Designing a nanobody against a DUF7793 protein

The starting design is a nanobody modelled against a DUF7793 domain-containing protein from Bacteroidota, with all three CDR loops touching the target. Every structure here is computed, and every verdict on binding is a prediction from a modelled interface, not a measurement.

Target sequence: MKKIITKTAEFSLDKRGFLKIVFLNNTEDIDESEVNIHIKAAGEIAGYSKLAVLADVRLGSHSIDKKAKEMIATYNMKKAEAIIINSLAHRIIGNFYLKLSKRMNKNFPVKLFLNEKEAIQWLLTYV

Starting nanobody: DVQLVESGGGLVQPGGSLRLSCAASESSFSNYPYAWYRQGPGEQRELVAVITDDGDTEYADSVKGRFTISRDNAKNMVYLLMSNLRPEDTAVYYCNRLFRGPWGQGTQVTVSS

Predicted complex (target, then binder):
Amino acid sequence: MKKIITKTAEFSLDKRGFLKIVFLNNTEDIDESEVNIHIKAAGEIAGYSKLAVLADVRLGSHSIDKKAKEMIATYNMKKAEAIIINSLAHRIIGNFYLKLSKRMNKNFPVKLFLNEKEAIQWLLTYV
Amino acid sequence: DVQLVESGGGLVQPGGSLRLSCAASESSFSNYPYAWYRQGPGEQRELVAVITDDGDTEYADSVKGRFTISRDNAKNMVYLLMSNLRPEDTAVYYCNRLFRGPWGQGTQVTVSS
């Protein structure tokens, strides 16, 4: 099973046909360089095709700088994105990302979930 | 390397007000969200308020309507205006970049009659 691990996240292709991104349990910052690495990893895992994305941020404590968040918000190689959160801090960052993504490039739905099963159930409607 | 200095705490009666200040020594201050956290006696540290780089704010339900977070990017400062204080707001208050450790010494707020 192909996977790519960066300083902040593990990228893999789930057997059900979506890109899975699991953020690691550390405090590494996400800057422009790290986002470029994420984009390359996603491309390699997804075969440079547009996929539904599951982003699991429950273990992550990664500060994202302004430029990096803008790059993430304009990345449009996604059919849909489900984000699994477990804290107020994750909800706040997720909500900000939702607002920015909608304004910058709203060609796919994004939704926050407290529960992995519900996130996957929703995401599979876009596979 | 980020250094954070919290100040403005003290002893205050219920219903009173305090303004906390946080000086950040980081050159990229304006690029990051900042937050106030608090830790009461025997409690885990909890997030109280967040302000994004663009000035959007969010609050824990327990303080919404009573606390106001703000920032001054020219001075690298974050503030927490606390109004209508209650005994349960007694805690050490910490400022940090959202999701960042390590923590400073914090500033003690004690609400007691």

Numbering runs sequentially along each chain, not by an antibody scheme. The binder's L47, V50, T52, L98 and F99 cover a hydrophobic helical patch formed by the target's L88, A89, I92, I93 and F96. In CDR2, D53 and D54 form salt bridges with target K69, and in CDR3, R97 pairs with target D29. Mutations are always in the binder, and each candidate is built from and compared with the reference, the best design so far.

The binder's P33 grazes target I64, and R100 grazes target D29. In what direction, if any, would P33D with R100G move predicted binding? Upward, and this candidate becomes the reference. D33 takes over the salt bridge to target K69 from D54, while G100 just reaches target S63. Binder D56 gains a bridge to target K99, and F99 a backbone hydrogen bond to target S63. Better charge pairing may explain the gain, though the mutations are not tested apart.

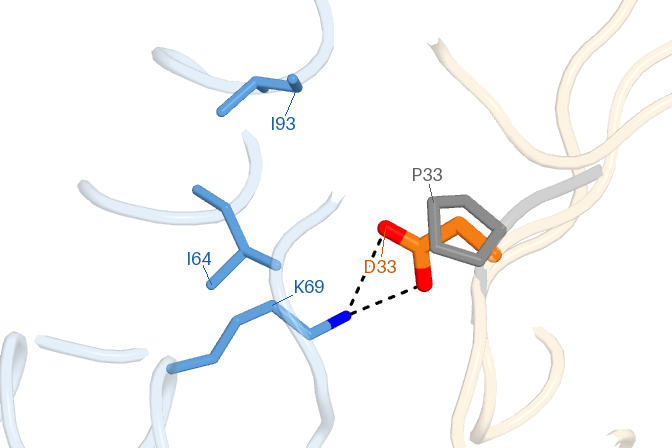
P33D beside target I64, K69 and I93, with the old side chain gray, the new one orange and target residues blue. Only one of the repeated predictions is pictured each time, with dashes for its possible hydrogen bonds; the text counts only contacts that most of the models share.

N31 shares a backbone hydrogen bond with target K66, and D54 now pairs with target R103. Do N31D and D54E help or harm predicted binding? Neither, really, so the reference stays. Both contacts survive, but E54 lies near the like-charged target E70, and binder D56 loses its bridge. These costs may cancel any benefit of the added charge.

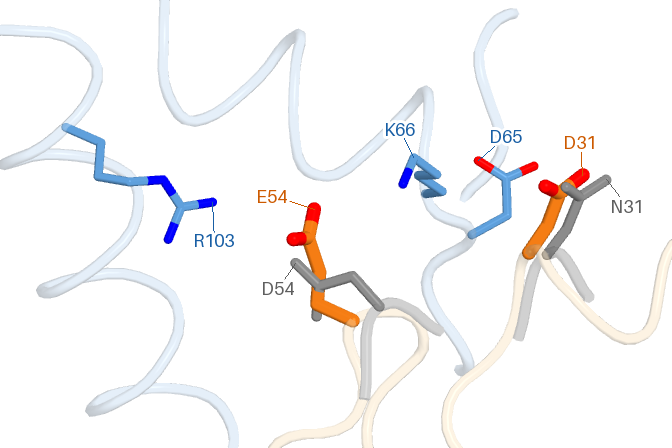
N31D and D54E with target D65, K66 and R103.

L98 rests against target I93 and hydrogen-bonds through its backbone to target S63. Is a candidate combining L98F with N31D, at the backbone contact to target K66, predicted to bind worse than the reference? No, they are comparable, and it is set aside. The backbone bonds persist, and F98 also reaches target A89 and I92, but the wider contact brings no evident gain.

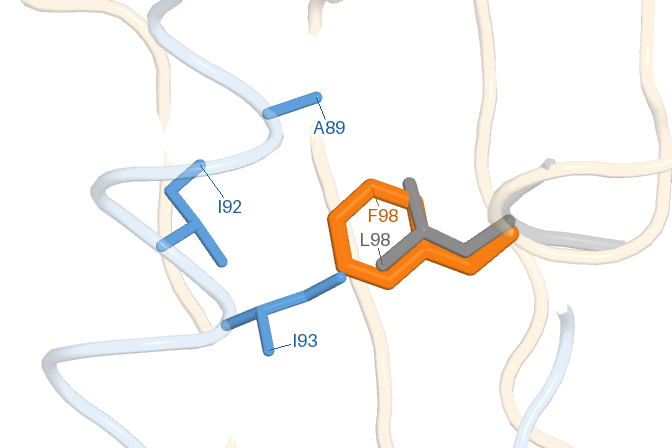
L98F with target A89, I92 and I93.

D53 bridges target K66 and K69, while E58 lies against target I92 and F96. If you tried D53Q with E58Q, what would you expect for binding? The prediction is a decline. Q58 keeps the same neighbors, but Q53 trades the salt bridges for a hydrogen bond to target K69. Losing a negative charge between lysines is the likelier cause.

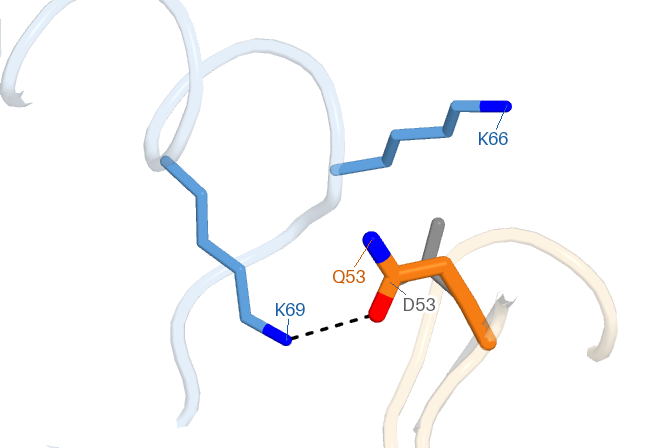
D53Q with target K66 and K69.

D56 touches target F96 and pairs with target K99, and R97 pairs with target D29. How would you describe the predicted impact of D56S with R97T? Strongly negative. The candidate cannot be placed reliably on the target. Both replacements are short and neutral, so either lost salt bridge could be responsible.

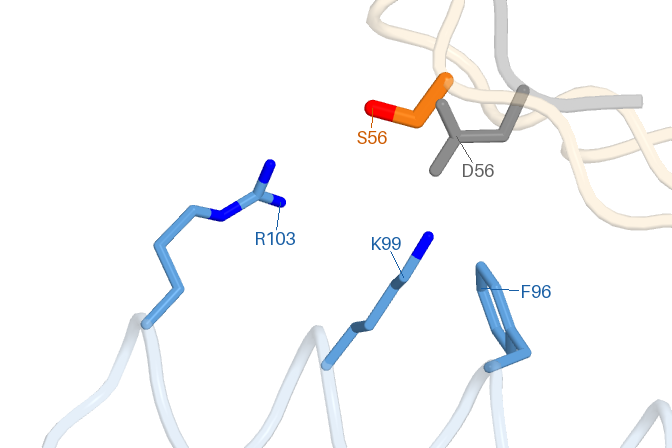
D56S with target F96, K99 and R103.

Which way would D53E with R97N move predicted binding, altering the partners of target K66 and K69 and of target D29? Sharply downward, with no trustworthy model of the complex. Glutamate retains the charge at 53 whereas asparagine removes it at 97, which makes R97N the stronger suspect.

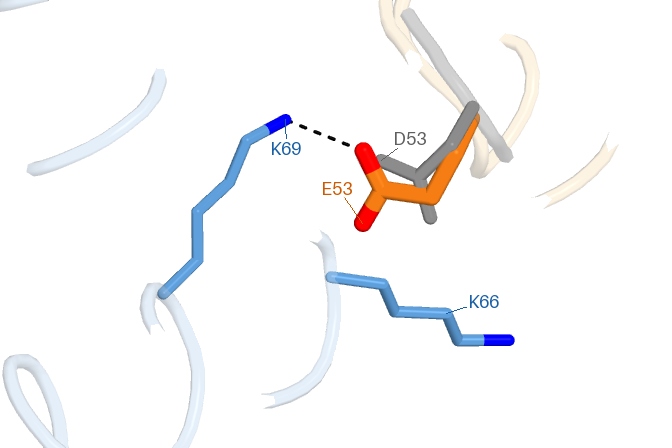
D53E with target K66 and K69.

T52 touches target F96, and E58 touches both target I92 and F96. Do T52N and E58R help or harm binding in the model? They help, and both pass into the new reference. The new residues have the same neighbors as the old, so the contacts do not explain the gain.

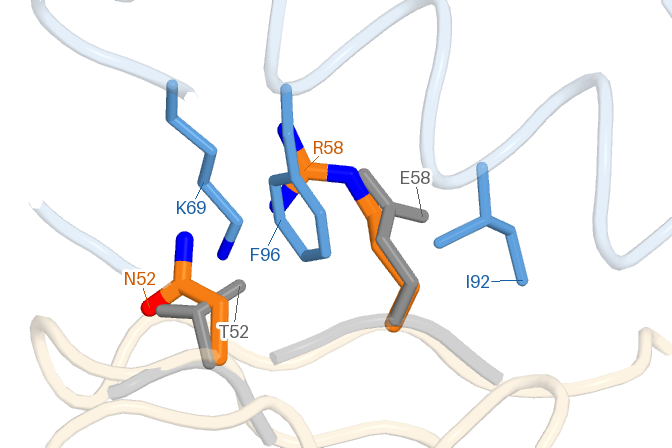
E58R and T52N with target K69, I92 and F96.

N31 contacts target K66, D33 and D56 pair with target K69 and K99, and G100 skims target S63. Is a candidate with N31S, D33E, D56S and G100D predicted to be worse than the reference? Yes, far worse, and its placement is uncertain. Removing one bridging acid while lengthening another may spoil the charge pairing, but no single mutation can be blamed.

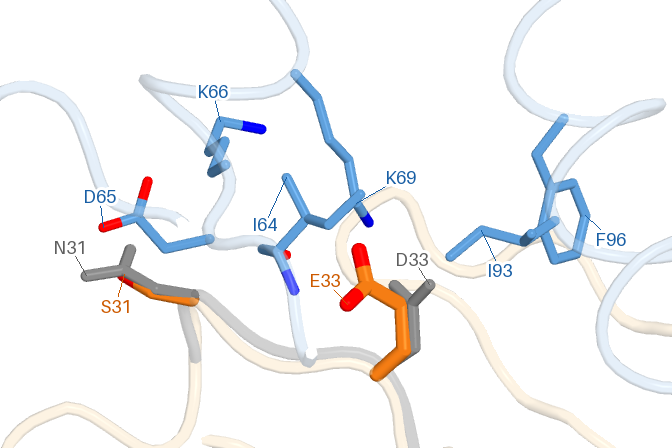
D33E and N31S overlaid on the reference, with target I64, D65, K66, K69, I93 and F96.

With D33 bridging target K69 and N52 against target F96, what would you anticipate from D33W and N52F? A steep decline in predicted binding, with no dependable binding geometry. Aromatic rings might seem suited to the nearby hydrophobic patch, but these remove a charge partner and may crowd the interface.

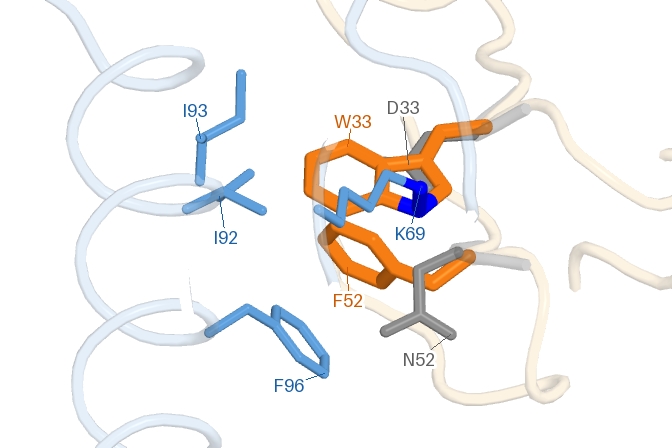
D33W and N52F with target K69, I92, I93 and F96.

D53 pairs with target K66 and K69, and D54 now pairs with target K66 and R103. What impact would D53E with D54I have on predicted binding? A negligible one, so the reference stands. E53 keeps the bridge to target K69, while I54 only brushes target R103. The charge at 54 appears dispensable, and tolerance of E53 adds to the earlier suspicion of R97N.

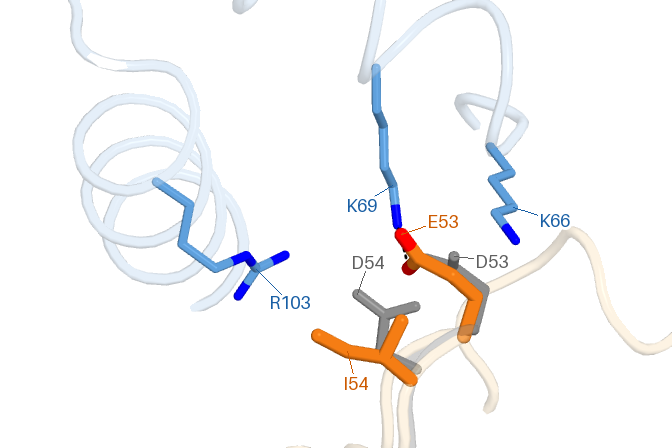
D53E and D54I with target K66, K69 and R103.

R58 lies against target I92 and F96, and L98 contacts target I93 and S63. In what direction would R58F with L98I move modelled binding? It stays put, as does the reference. F58 touches target L88 and I92, while binder L47 shifts from target L88 and A89 to I92. I98 covers target A89, I92 and I93 but lacks the backbone bond. Hydrophobic contact seems to be redistributed without net benefit.

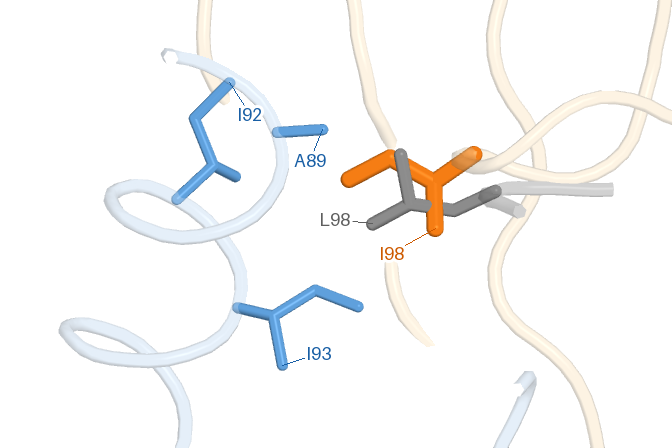
L98I with target A89, I92 and I93.

D54 pairs with target K66 and R103, and R58 spans target I92 and F96. Do D54N and R58N help or harm predicted binding? They harm it. N54 scarcely reaches target R103, and N58 loses target F96. Since a neutral residue at 54 was tolerated before, the short, polar side chain at 58 is the more plausible culprit.

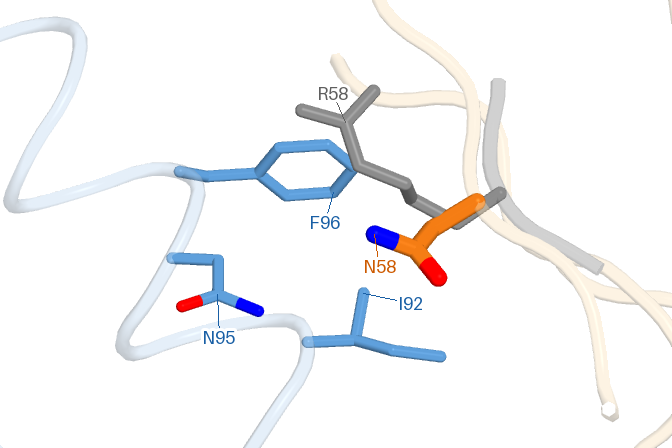
R58N with target I92, N95 and F96.

Is the candidate with D33Y and N52K, replacing the contacts to target K69 and F96, predicted to bind worse than the reference? Yes, much worse, and no convincing complex emerges. Tyrosine cannot make the salt bridge, and lysine brings positive charge near target K69, so both may contribute.

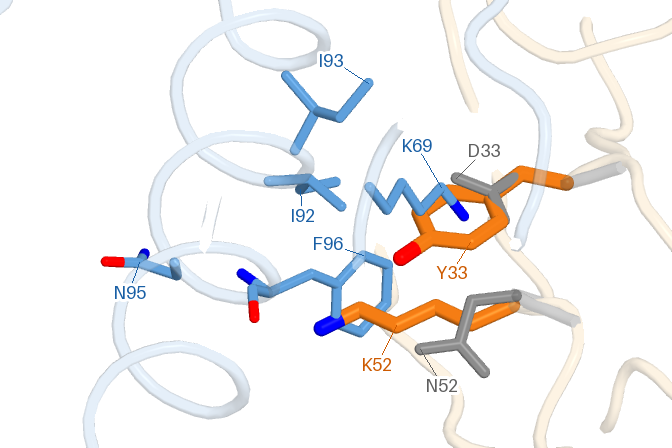
D33Y and N52K overlaid on the reference, with target K69, I92, I93, N95 and F96.

L98 contacts target I93 and S63, while G101 has no consistent partner. If you tried L98F with G101T, what would you anticipate? An improvement in predicted binding, and both are carried forward. F98 again spreads over target A89, I92 and I93, and T101 reaches target T27, although binder Y32 loses target I64. L98F brought no gain earlier, which points toward T101, but its companion mutation and reference were different then.

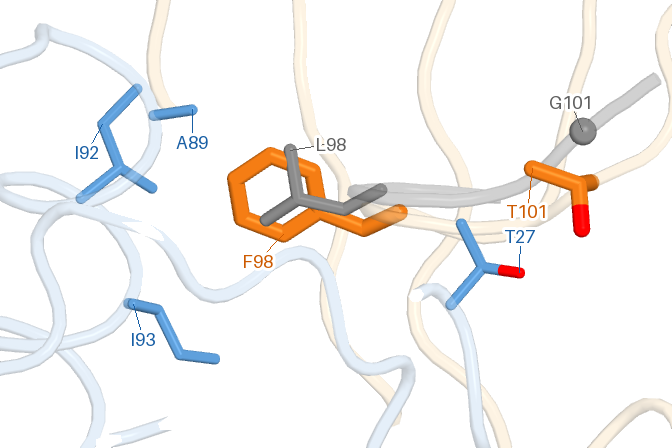
L98F and G101T with target T27, A89, I92 and I93.

S28 and G55 make no lasting target contact, N31 meets target K66, and D54 bridges target K66 and R103. How would you describe the predicted impact of S28N, N31D, D54E and G55D together? Positive, and all enter the reference. D31 preserves its contacts, E54 bridges only target R103, and N28 and D55 find no regular partner. No new contact explains the gain, though extra negative charge may suit this basic surface. N31D with D54E made no difference on an earlier reference.

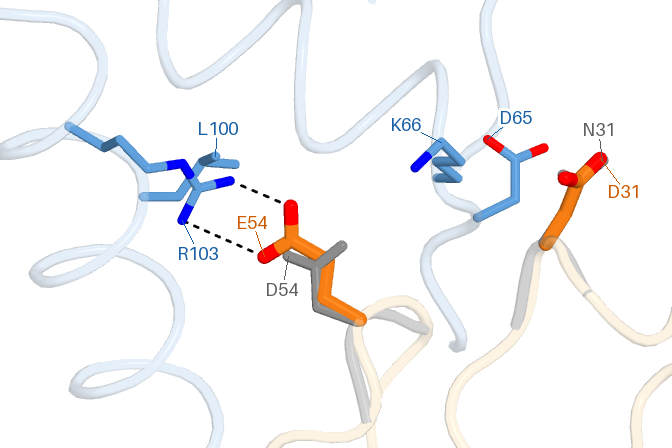
N31D and D54E with target D65, K66, L100 and R103.

D31 meets target K66, D33 and R97 bridge target K69 and D29, and F99 nestles among target S61, H62, A89, H90 and I93. Where would D31Q, D33E, R97Y and F99H move predicted binding? Far downward, leaving the binder's position unresolved. Losing the arginine and making the ring at 99 more polar are plausible causes, but these mutations cannot be disentangled.

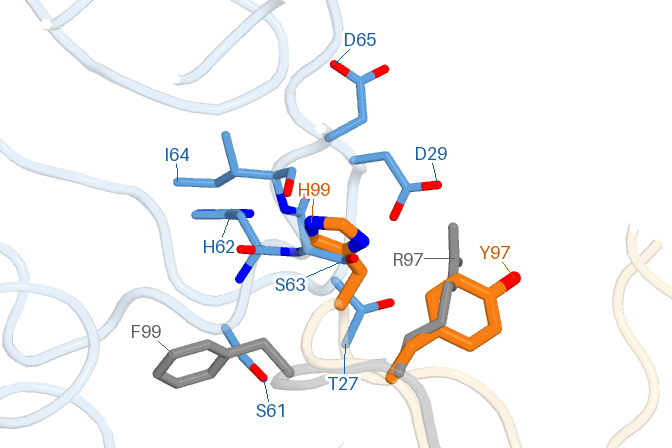
F99H and R97Y overlaid on the reference, with target T27, D29, S61, H62, S63, I64 and D65.

R58 covers target I92 and F96, and F99 sits between the target's S61–H62 loop and its A89, H90 and I93. Do R58K and F99L help or harm predicted binding? They harm it. K58 keeps its neighbors, whereas L99 no longer reaches target A89 or H90, suggesting that leucine underfills this site.

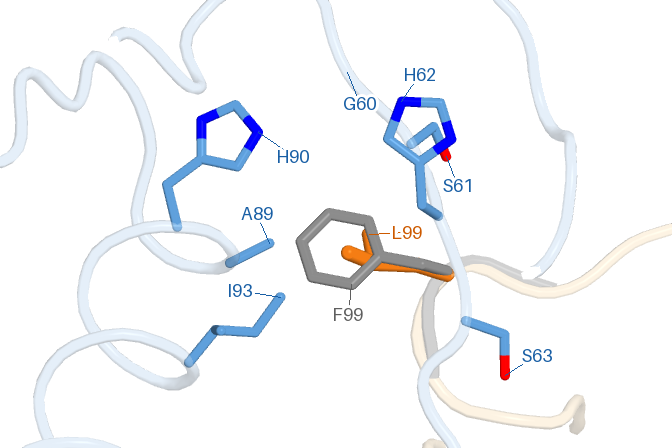
F99L with target G60, S61, H62, S63, A89, H90 and I93.

The best design overall therefore carries S28N, N31D, P33D, T52N, D54E, G55D, E58R, L98F, R100G and G101T. Its interface is modelled with confidence, and it is predicted to bind far better than the start.

Final nanobody: DVQLVESGGGLVQPGGSLRLSCAASESNFSDYDYAWYRQGPGEQRELVAVINDEDDTRYADSVKGRFTISRDNAKNMVYLLMSNLRPEDTAVYYCNRFFGTPWGQGTQVTVSS

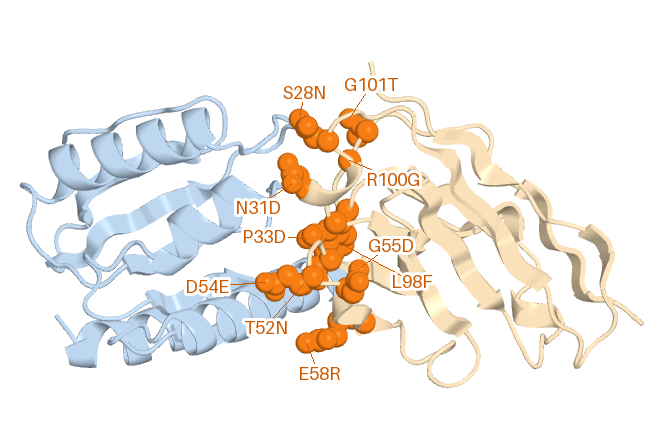
The final complex, with the target pale blue, the binder pale orange and side chains that differ from the start as orange spheres.

For this target, the predictions favor a hydrophobic center bordered by matched charges. Binder L47, V50, F98 and F99 cover the helical patch, with phenylalanine preferred at 99 and more latitude at 98. Arginine or phenylalanine serves at 58, a modest polar residue at 52, and threonine at 101 extends the contact to target T27. Acids at binder positions 33, 53 and 56 face the target's K66, K69 and K99, while R97 meets target D29. Position 54 is more forgiving.

The predictions argue against neutralizing 53, shortening 58 or 99, and placing bulky residues at 33 and 52. Every candidate that replaced D33, D56 or R97 fared far worse in the model, so these are the safest to preserve, although each was changed only alongside other mutations.